Biochemist: The target is a leucine-rich repeat domain-containing protein from an uncultured Alistipes species, possibly just one domain of it: MADDERVEDSKRRFITIADPAFEAYLLRTWDLDHDGRISYYEAERVLHIDCAGLGIESLYGIGNFTSLQTLDCSSNELTSLDVSRLLRLERLDCSRNELVLLRLGELRGLWLLDCADNRLDYLNLEYAGSLSDLDCANNRLTTLDISKCQPHMLSVEATGNEPLYLLYKGRNQLIDRLLLDGNVQIEER

The starting minibinder is: SAEEAYRELLEFARKNLSPEAAEELARSPPSQFWSIFEKNLPQGSEAYKRFRFAISEYLRLRQ

Predicted structure:
């Protein structure tokens, strides 16, 4: 009874999307009622978003897609991205943007992250315990700490980080494929 | 499933690699997949990115 009332109410409330290109994409793709708006009911049922290459400057409003499992927002004009509310996210591609800030929060199911070709000087992976495929190439990282990531990582690519001098890994962590520039030191922790 | 991921990996290889490389992948154990990948696609291309994902998806699921 209470769950039915909550579901019906979520159909009558609508999310706010700040960026016009992102909003146009969402309406084109998921406006099931054709009323020019996205209800919370619709947003909560979206599992996959592919908004790559659309000239998007902000994903503000993305936090309403609480069931999202995959997000491809690559090749846009994002300067920051906060996906910390997307607790079911399994794959994120935010590559080829202008990111100076990427906030992952505690995405314990995230196993693939592509944040290559951005302007990140810091990448916090402390809570990324399932992360097994990381591409952070072509950023501005000075250190990279993957020691809290999956104990058996499949692929890590961190080339093209000119200031990168130190990678931290777990003492028993296995990494099947690790690409680093030649001057990067590896330290166990 | 791992079986579906493997079929998608082989199909990607047929579409995007030389016939010789695609056949090499199909007859090779998974321990050789990264080596075959690195020989066949330039870093930074969209095909590189998709192939990298296809390999990682399969390896993750077969565990």
């Amino acid at each position: 009874m209470a769950d039915d009332e909550r579901v019906e109410d979520s159909k009558r409330r609508f999310i706010t999307i700040a960026d016009p290109a992102f909003e146009a994409y969402l309406l084109r793709t998921w406006d099931l009622d054709h009323d020019g708006r996205i209800s919370y009911y619709e947003a909560e049922r979206v599992l996959h978003i592919d908004c790559a290459g659309l000239g998007i400057e902000s994903l503000y409003g993305i936090g309403n897609f609480t069931s999202l499992q995959t997000l491809d927002c690559s090749s846009n004009e994002l300067t920051s991205l906060d996906v910390s509310r997307l607790l079911r996210l399994e794959r994120l591609d935010c590559s080829r943007n202008e990111l100076v800030l990427l906030r992952l929060g505690e995405l314990r199911g995230l196993w693939l992250l592509d944040c290559a070709d951005n302007r990140l000087d810091y990448l916090n992976l402390e809570y990324a315990g399932s992360l097994s495929d990381l591409d952070c190439a072509n950023n501005r990282l000075t250190t990279l700490d993957i020691s809290k990531c999956q104990p058996h990582m499949l692929s890590v690519e961190a080339t093209g980080n000119e200031p990168l001098y130190l990678l931290y890994k777990g003492r028993n962590q296995l990494i099947d494929r690790l690409l680093l520039d030649g001057n990067v030191q590896i330290e166990e922790r | 499933s791992a079986e579906e991921a493997y079929r998608e990996l082989l199909e990607f290889a047929r579409k995007n690699l030389s016939p010789e490389a695609a056949e090499e992948l199909a007859r090779s154990p998974p321990s050789q997949f990264w080596s075959i990948f690195e020989k066949n696609l330039p870093q930074g291309s969209e095909a590189y990115k998709r192939f990298r994902f296809a390999i990682s998806e399969y390896l993750r699921l077969r565990q």

Structural biologist: All structures and binding outcomes here are computed predictions, with no measured affinities behind them.

Biochemist: The binder's loop residue E46 forms a salt bridge with the target's R96. What happens to predicted binding if we go with E to Q at position 46?

Structural biologist: Predicted binding is roughly unchanged, so the starting design remains the parent. Q46 makes no lasting contact, and the binder's Q43 loses its hydrogen bond to target E157. The salt bridge seems dispensable.

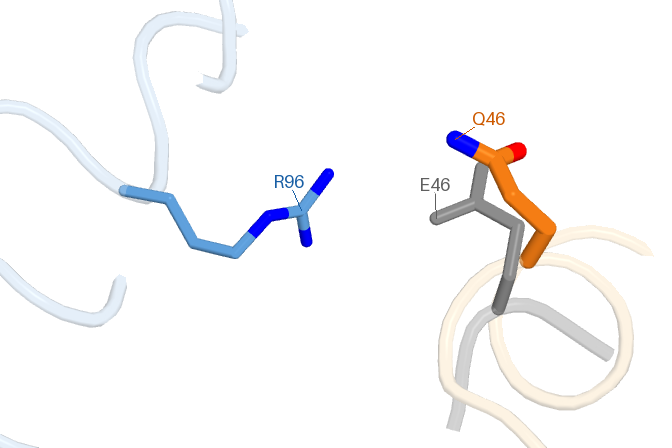
E to Q at position 46 near target R96, with the old side chain gray, the new one orange and target residues blue. Only one of the repeated predictions is pictured each time, with dashes for its possible hydrogen bonds; the description keeps to bonds found in a majority of the models.

Biochemist: In helix 3, the binder's E38 pairs with target R177, while its loop residue Q43 hydrogen-bonds to target E157. Would you expect E to K at position 38, with Q to H at position 43, to bind less well than the parent?

Structural biologist: Yes, far weaker binding is expected, and both are dropped. The binder cannot be placed reliably. Lysine may repel R177, but the mutations come together, so neither can be singled out.

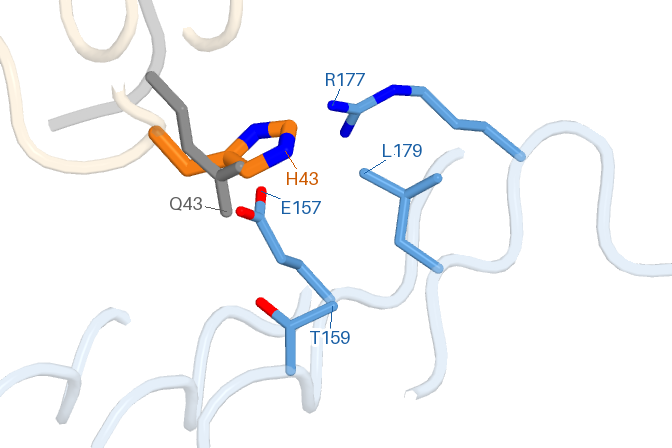
Q to H at position 43, with target E157, T159, R177 and L179.

Biochemist: Is E to D at position 38, shortening that partner of target R177, predicted to make this a weaker binder?

Structural biologist: Stronger, the prediction says, and this becomes the parent. D38 keeps the salt bridge. A shorter acid may hold its charge in place with less flexibility to give up, though the contacts alone don't explain the gain.

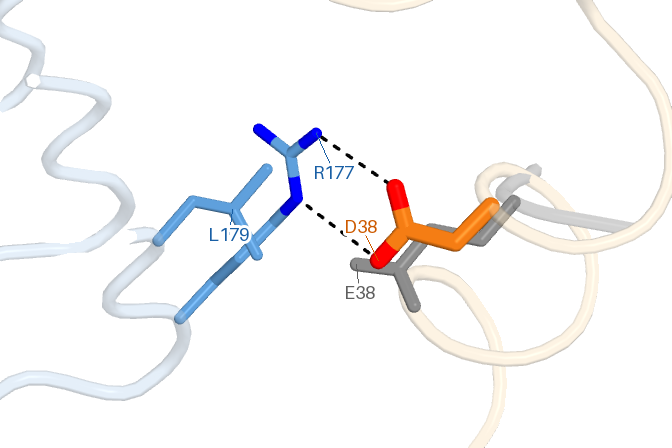
E to D at position 38, with target R177 and L179.

Biochemist: R52, in the binder's helix 4, forms salt bridges with target D133 and E157, lies against D135, and hydrogen-bonds to S155 and the L134 backbone. The target's like-charged R177 is close by. What does R to F at position 52 do?

Structural biologist: Predicted binding gets much weaker, so R52 stays. No trustworthy bound arrangement emerges. Phenylalanine offers neither charge nor hydrogen bonds, probably leaving that acidic cluster without a partner.

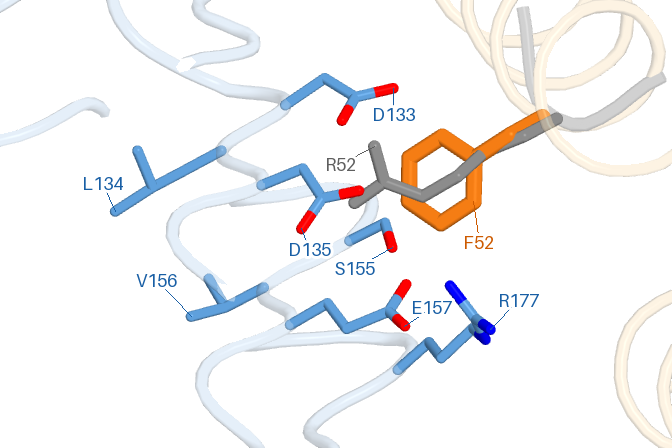
R to F at position 52, laid onto the parent's pose, with target D133, D135, S155 and E157.

Biochemist: The binder's last residue, Q63, hydrogen-bonds to target H152. Is weaker binding predicted with Q to E at position 63?

Structural biologist: No, comparable binding is predicted, and the parent stands. E63 makes the same hydrogen bond, so the added charge seems to matter little at this chain end.

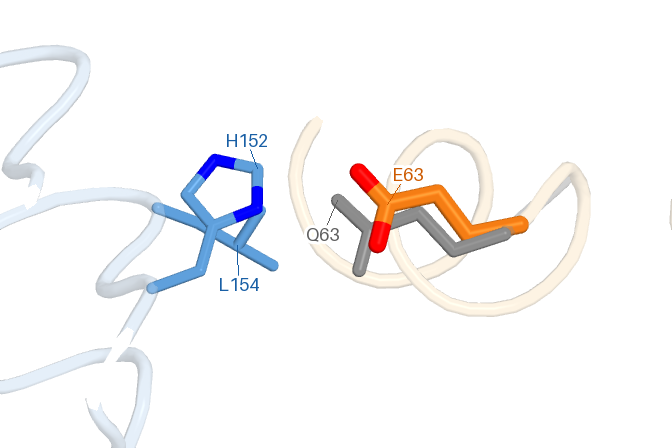
Q to E at position 63, with target H152 and L154.

Biochemist: Y48, in the binder's helix 4, rests on target E157 and hydrogen-bonds to both it and R177. I wonder whether Y to F at position 48 is predicted to weaken the binder.

Structural biologist: Yes, it is predicted to be far weaker, and we keep tyrosine. F48 holds no consistent contact. The neighbouring binder loop also lets go: Q43 loses target E157, and G44 and E46 lose target R96. Only a hydroxyl is removed, so its hydrogen bonds probably steady this whole stretch.

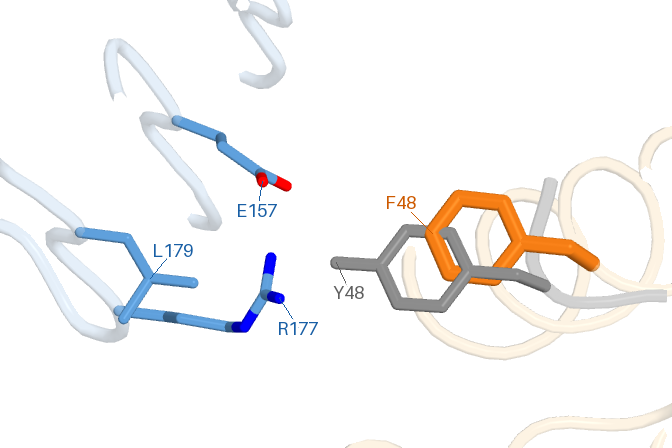
Y to F at position 48, with target E157, R177 and L179.

Biochemist: Further along helix 4, the binder's E57 grazes target W111, and R60 lies against it. What happens with E to I at position 57 plus R to H at position 60?

Structural biologist: Predicted binding improves, and both enter the parent. I57 packs against target R91 and W111, while H60 touches W111 and hydrogen-bonds to it. The binder's R52 and F53 gain contacts with target D114, although R52 loses its hydrogen bonds to L134 and S155, and F53 leaves R91. A snugger fit around the tryptophan is plausible, but the credit belongs to the pair.

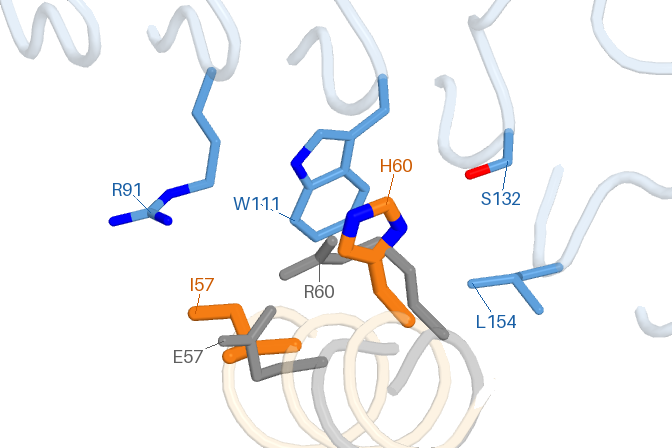
E to I at position 57 and R to H at position 60, with target R91 and W111.

Biochemist: On the same helix, the binder's L59 sits against target L154. Would you expect L to E at position 59 to bind less well?

Structural biologist: Yes, much weaker binding is expected, so leucine stays. E59 still reaches L154, but the binder's W34 loses its hydrogen bond to that residue's backbone. Putting a carboxylate against a nonpolar side chain probably costs hydration and offers little in return.

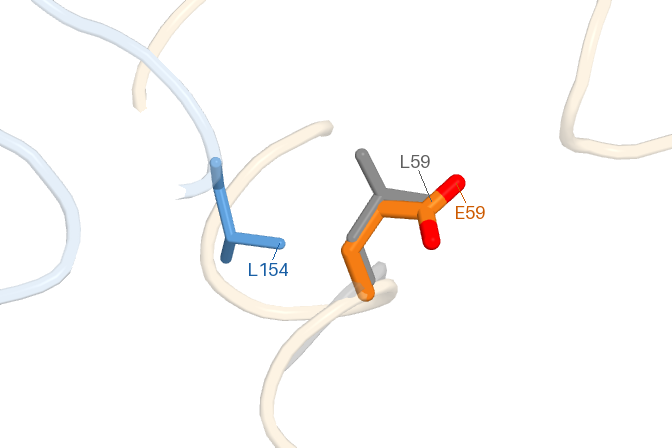
L to E at position 59, with target L154.

Biochemist: The binder's I57 contacts target R91 and W111. Does I to L at position 57 weaken its predicted binding?

Structural biologist: The two are predicted to be about equivalent, and I57 is retained. L57 touches only W111. Nearby contacts reshuffle: binder K49 gains a salt bridge to target D114, while binder R52 trades its bridges to D114 and D135 for hydrogen bonds to L134 and S155. Either branched hydrophobe seems adequate beside the tryptophan.

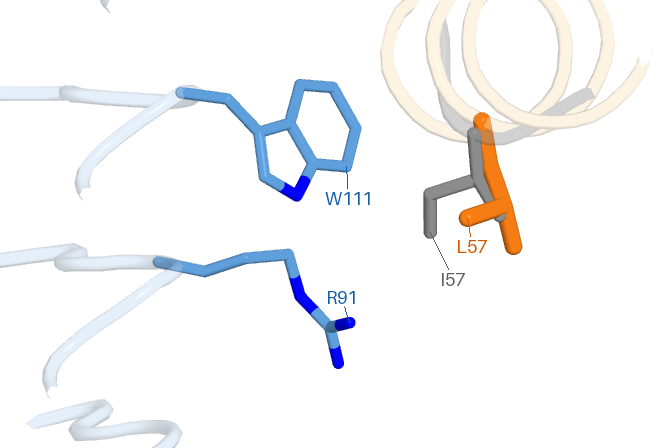
I to L at position 57, with target R91 and W111.

Biochemist: W34, in the binder's helix 3, hydrogen-bonds to the backbone of target L154 and lies against S155 and R177. The binder's Q63 now just brushes L154. What if we combine W to I at position 34 with Q to Y at position 63?

Structural biologist: Binding is predicted to fall sharply, and neither is kept. The complex has no dependable geometry. Isoleucine lacks tryptophan's broad ring and hydrogen-bond donor, which makes it a suspect, but the tyrosine could contribute.

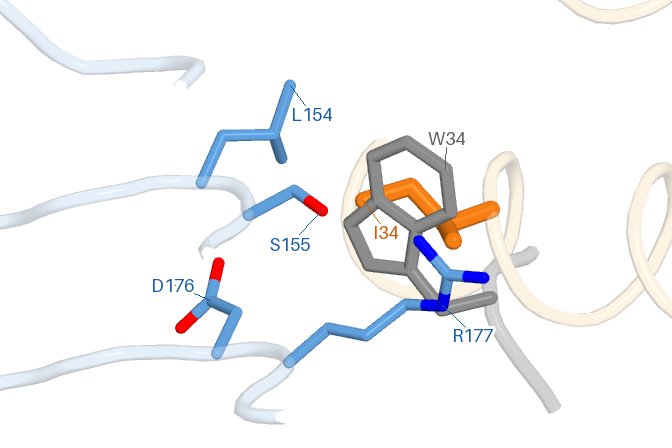
W to I at position 34, with target L154, S155, D176 and R177.

Biochemist: Back at the binder's salt bridge to target R96, is weaker binding expected from E to D at position 46?

Structural biologist: No, similar binding is expected, and the parent is unchanged. D46 finds no stable partner. Both glutamine and aspartate give up this bridge without an evident penalty, suggesting it contributes little.

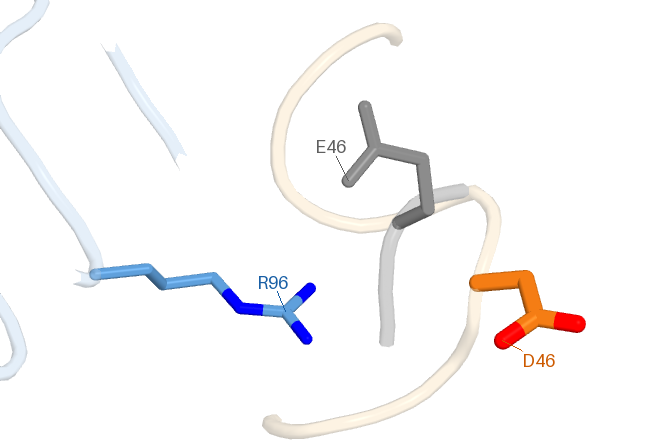
E to D at position 46, with target R96.

Biochemist: Given the binder's faint contact between Q63 and target L154, is Q to M at position 63 predicted to make it weaker?

Structural biologist: It is modelled as about equal, so Q63 stays. M63 does settle against L154, but a mobile terminal residue probably gains little from an extra contact.

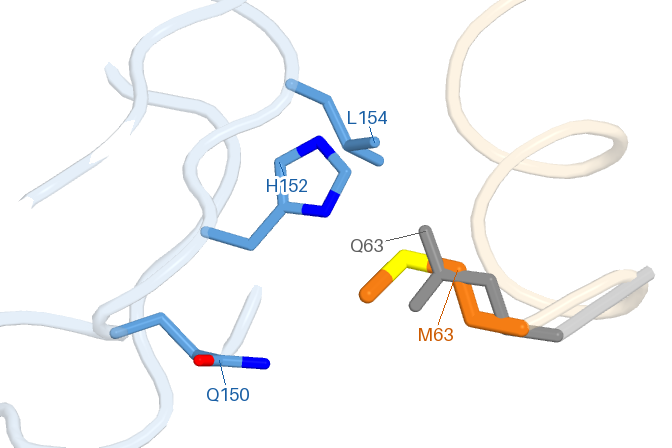
Q to M at position 63, with target Q150, H152 and L154.

Biochemist: The binder's F37, in helix 3, lies against target R177, and L59 against target L154. What comes of F to L at position 37 with L to Y at position 59?

Structural biologist: Predicted binding gets weaker, and the pair is discarded. L37 hardly reaches R177, while Y59 still contacts L154. Binder Q43 gains a hydrogen bond to target T159, but W34 loses its backbone hydrogen bond and R52 its bridges to target D114 and D135. Either losing an aromatic face beside arginine or adding bulk at 59 could be responsible.

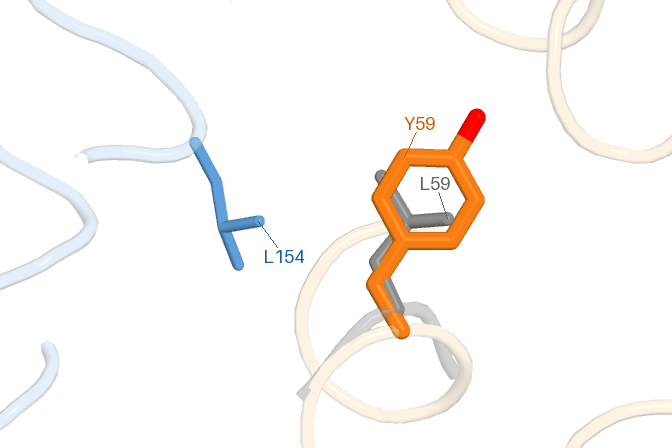
L to Y at position 59, with target L154.

Biochemist: The binder's R52 currently pairs with target D114, D133 and D135. Would you expect R to Y at position 52 to bind less well than the parent?

Structural biologist: Yes, far weaker binding is expected, and arginine remains. Y52 only skims target D133, D135 and their neighbours. Binder K49 picks up D114, but F37 and L59 lose their target contacts. As with phenylalanine, a neutral ring apparently cannot replace a positive charge among these acids.

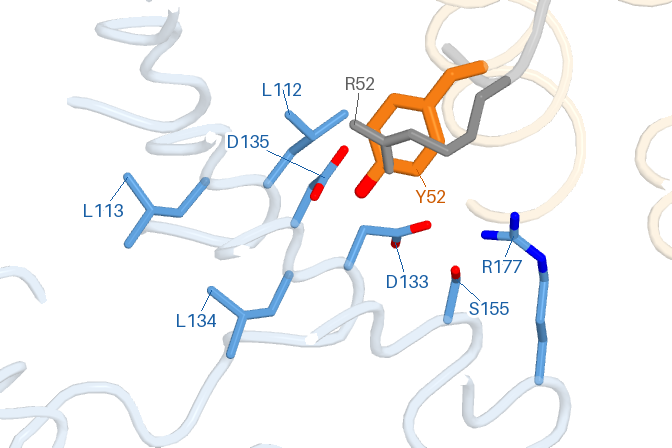
R to Y at position 52, with target D133, L134, D135, S155 and R177.

Biochemist: The binder's Q43 hydrogen-bonds to target E157. Can you tell me whether Q to R at position 43 weakens predicted binding?

Structural biologist: It is predicted to strengthen it, giving a new parent. R43 forms salt bridges with target D117, D135 and E157. Binder E46 loses its bridge to target R96, and Y48 no longer rests on E157, though it keeps its hydrogen bonds. A long, positive side chain reaching into the acidic patch likely outweighs those losses.

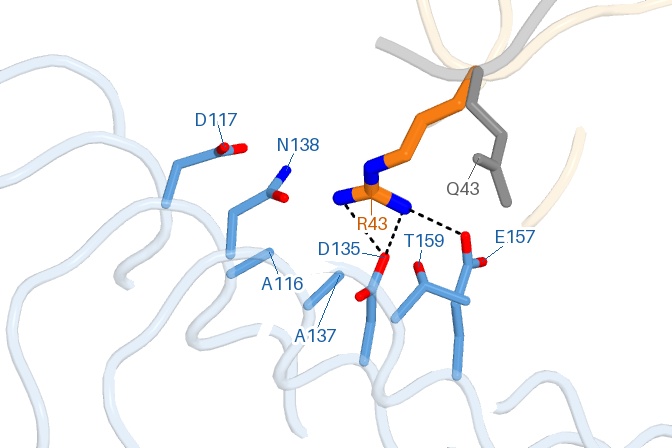
Q to R at position 43, with target D117, D135 and E157.

Biochemist: K49, in the binder's helix 4, forms a salt bridge with target D93 and hydrogen-bonds to S74 and S95. What happens with K to Y at position 49?

Structural biologist: Predicted binding drops steeply, so lysine stays. Y49 instead lies against target R96 and hydrogen-bonds to D117. Across the interface, binder W34 loses its backbone hydrogen bond, and F37 and Y48 lose target R177. The ring cannot reproduce lysine's charged network, and probably shifts the binder.

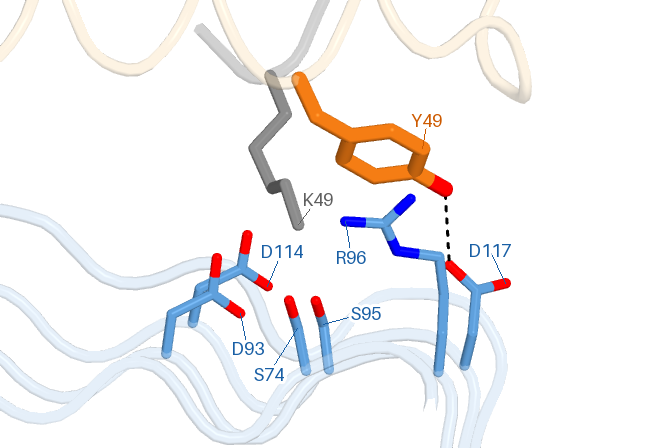
K to Y at position 49, with target S74, D93, S95, R96 and D117.

Biochemist: The binder's W34 contacts target L154, S155 and R177, and its H60 sits on target W111. Is weaker binding predicted for W to Q at position 34 with H to L at position 60?

Structural biologist: Yes, much weaker binding is predicted, and the parent stands. The binder's placement is too uncertain to read contacts from. Rings vanish at two separate patches, and either loss might matter.

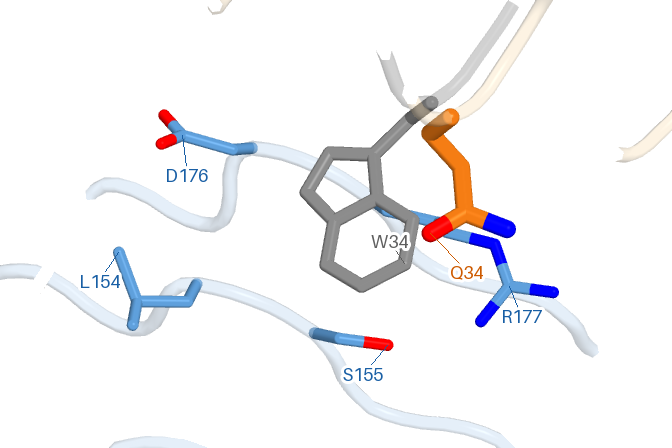
W to Q at position 34, laid onto the parent's pose, with target L154, S155, D176 and R177.

Biochemist: With binder W34 on that same patch and K49 engaging target S74, D93 and S95, is W to N at position 34 plus K to R at position 49 predicted to make a weaker binder?

Structural biologist: Yes, a far weaker one by prediction, so neither is adopted. N34 touches only target R177. R49 pairs with target D93 and D114 and hydrogen-bonds to S95, but crowds the positive R96. Binder R52 loses its bridges to target D114 and D133, and F37 leaves R177. Lost tryptophan packing and arginine disturbing the charge network are both possible causes.

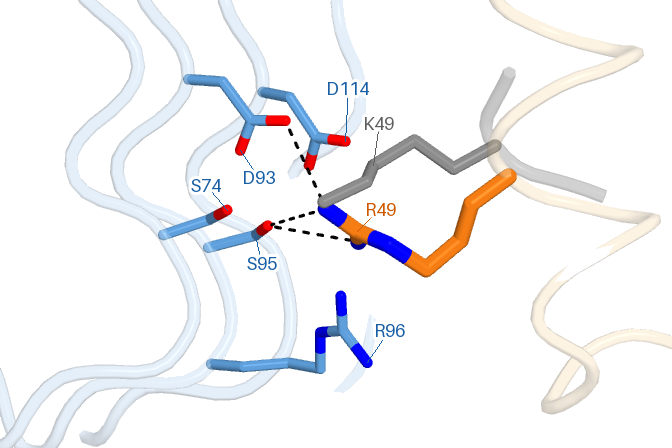
K to R at position 49, with target S74, D93, S95, R96 and D114.

Biochemist: Which design comes out best overall?

Structural biologist: The one carrying E to D at position 38, Q to R at position 43, E to I at position 57 and R to H at position 60. It is predicted to bind far better than the start, with a confidently modelled interface.

Its sequence is: SAEEAYRELLEFARKNLSPEAAEELARSPPSQFWSIFDKNLPRGSEAYKRFRFAISIYLHLRQ

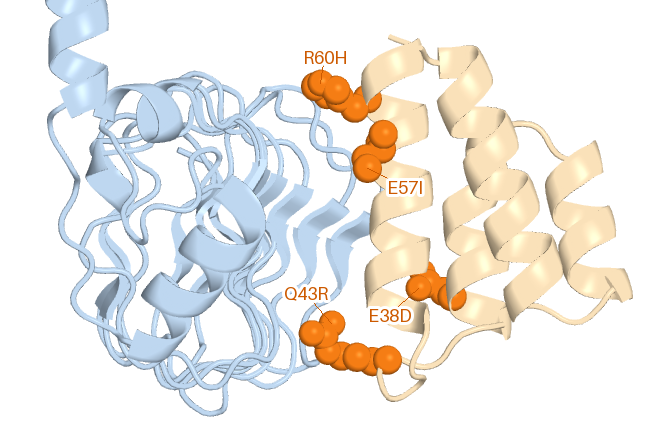
The final complex, with the target pale blue, the binder pale orange and side chains that differ from the start as orange spheres.

Biochemist: So what does this target want from a binder?

Structural biologist: The predictions favor positive side chains facing its acidic surface: binder R52 against target D114, D133 and D135, R43 against D117, D135 and E157, and K49 against D93 and nearby serines. Around target R177, they favor a short acid at binder position 38, the hydroxyl of Y48, and probably the rings of W34 and F37, although those two change only alongside other mutations.

Nonpolar contacts complete the interface, with leucine at binder position 59 against target L154, and isoleucine or leucine at 57 together with H60 against target W111. Binder F53 and S56 also sit in the interface but are never varied. Positions 46 and 63 tolerate the single substitutions tried.

The predictions argue against neutral rings replacing the binder's charges at 49 or 52, removing the hydroxyl at 48, or putting an acid at 59. More tentatively, they discourage a positive charge at 38 and a smaller side chain at 34.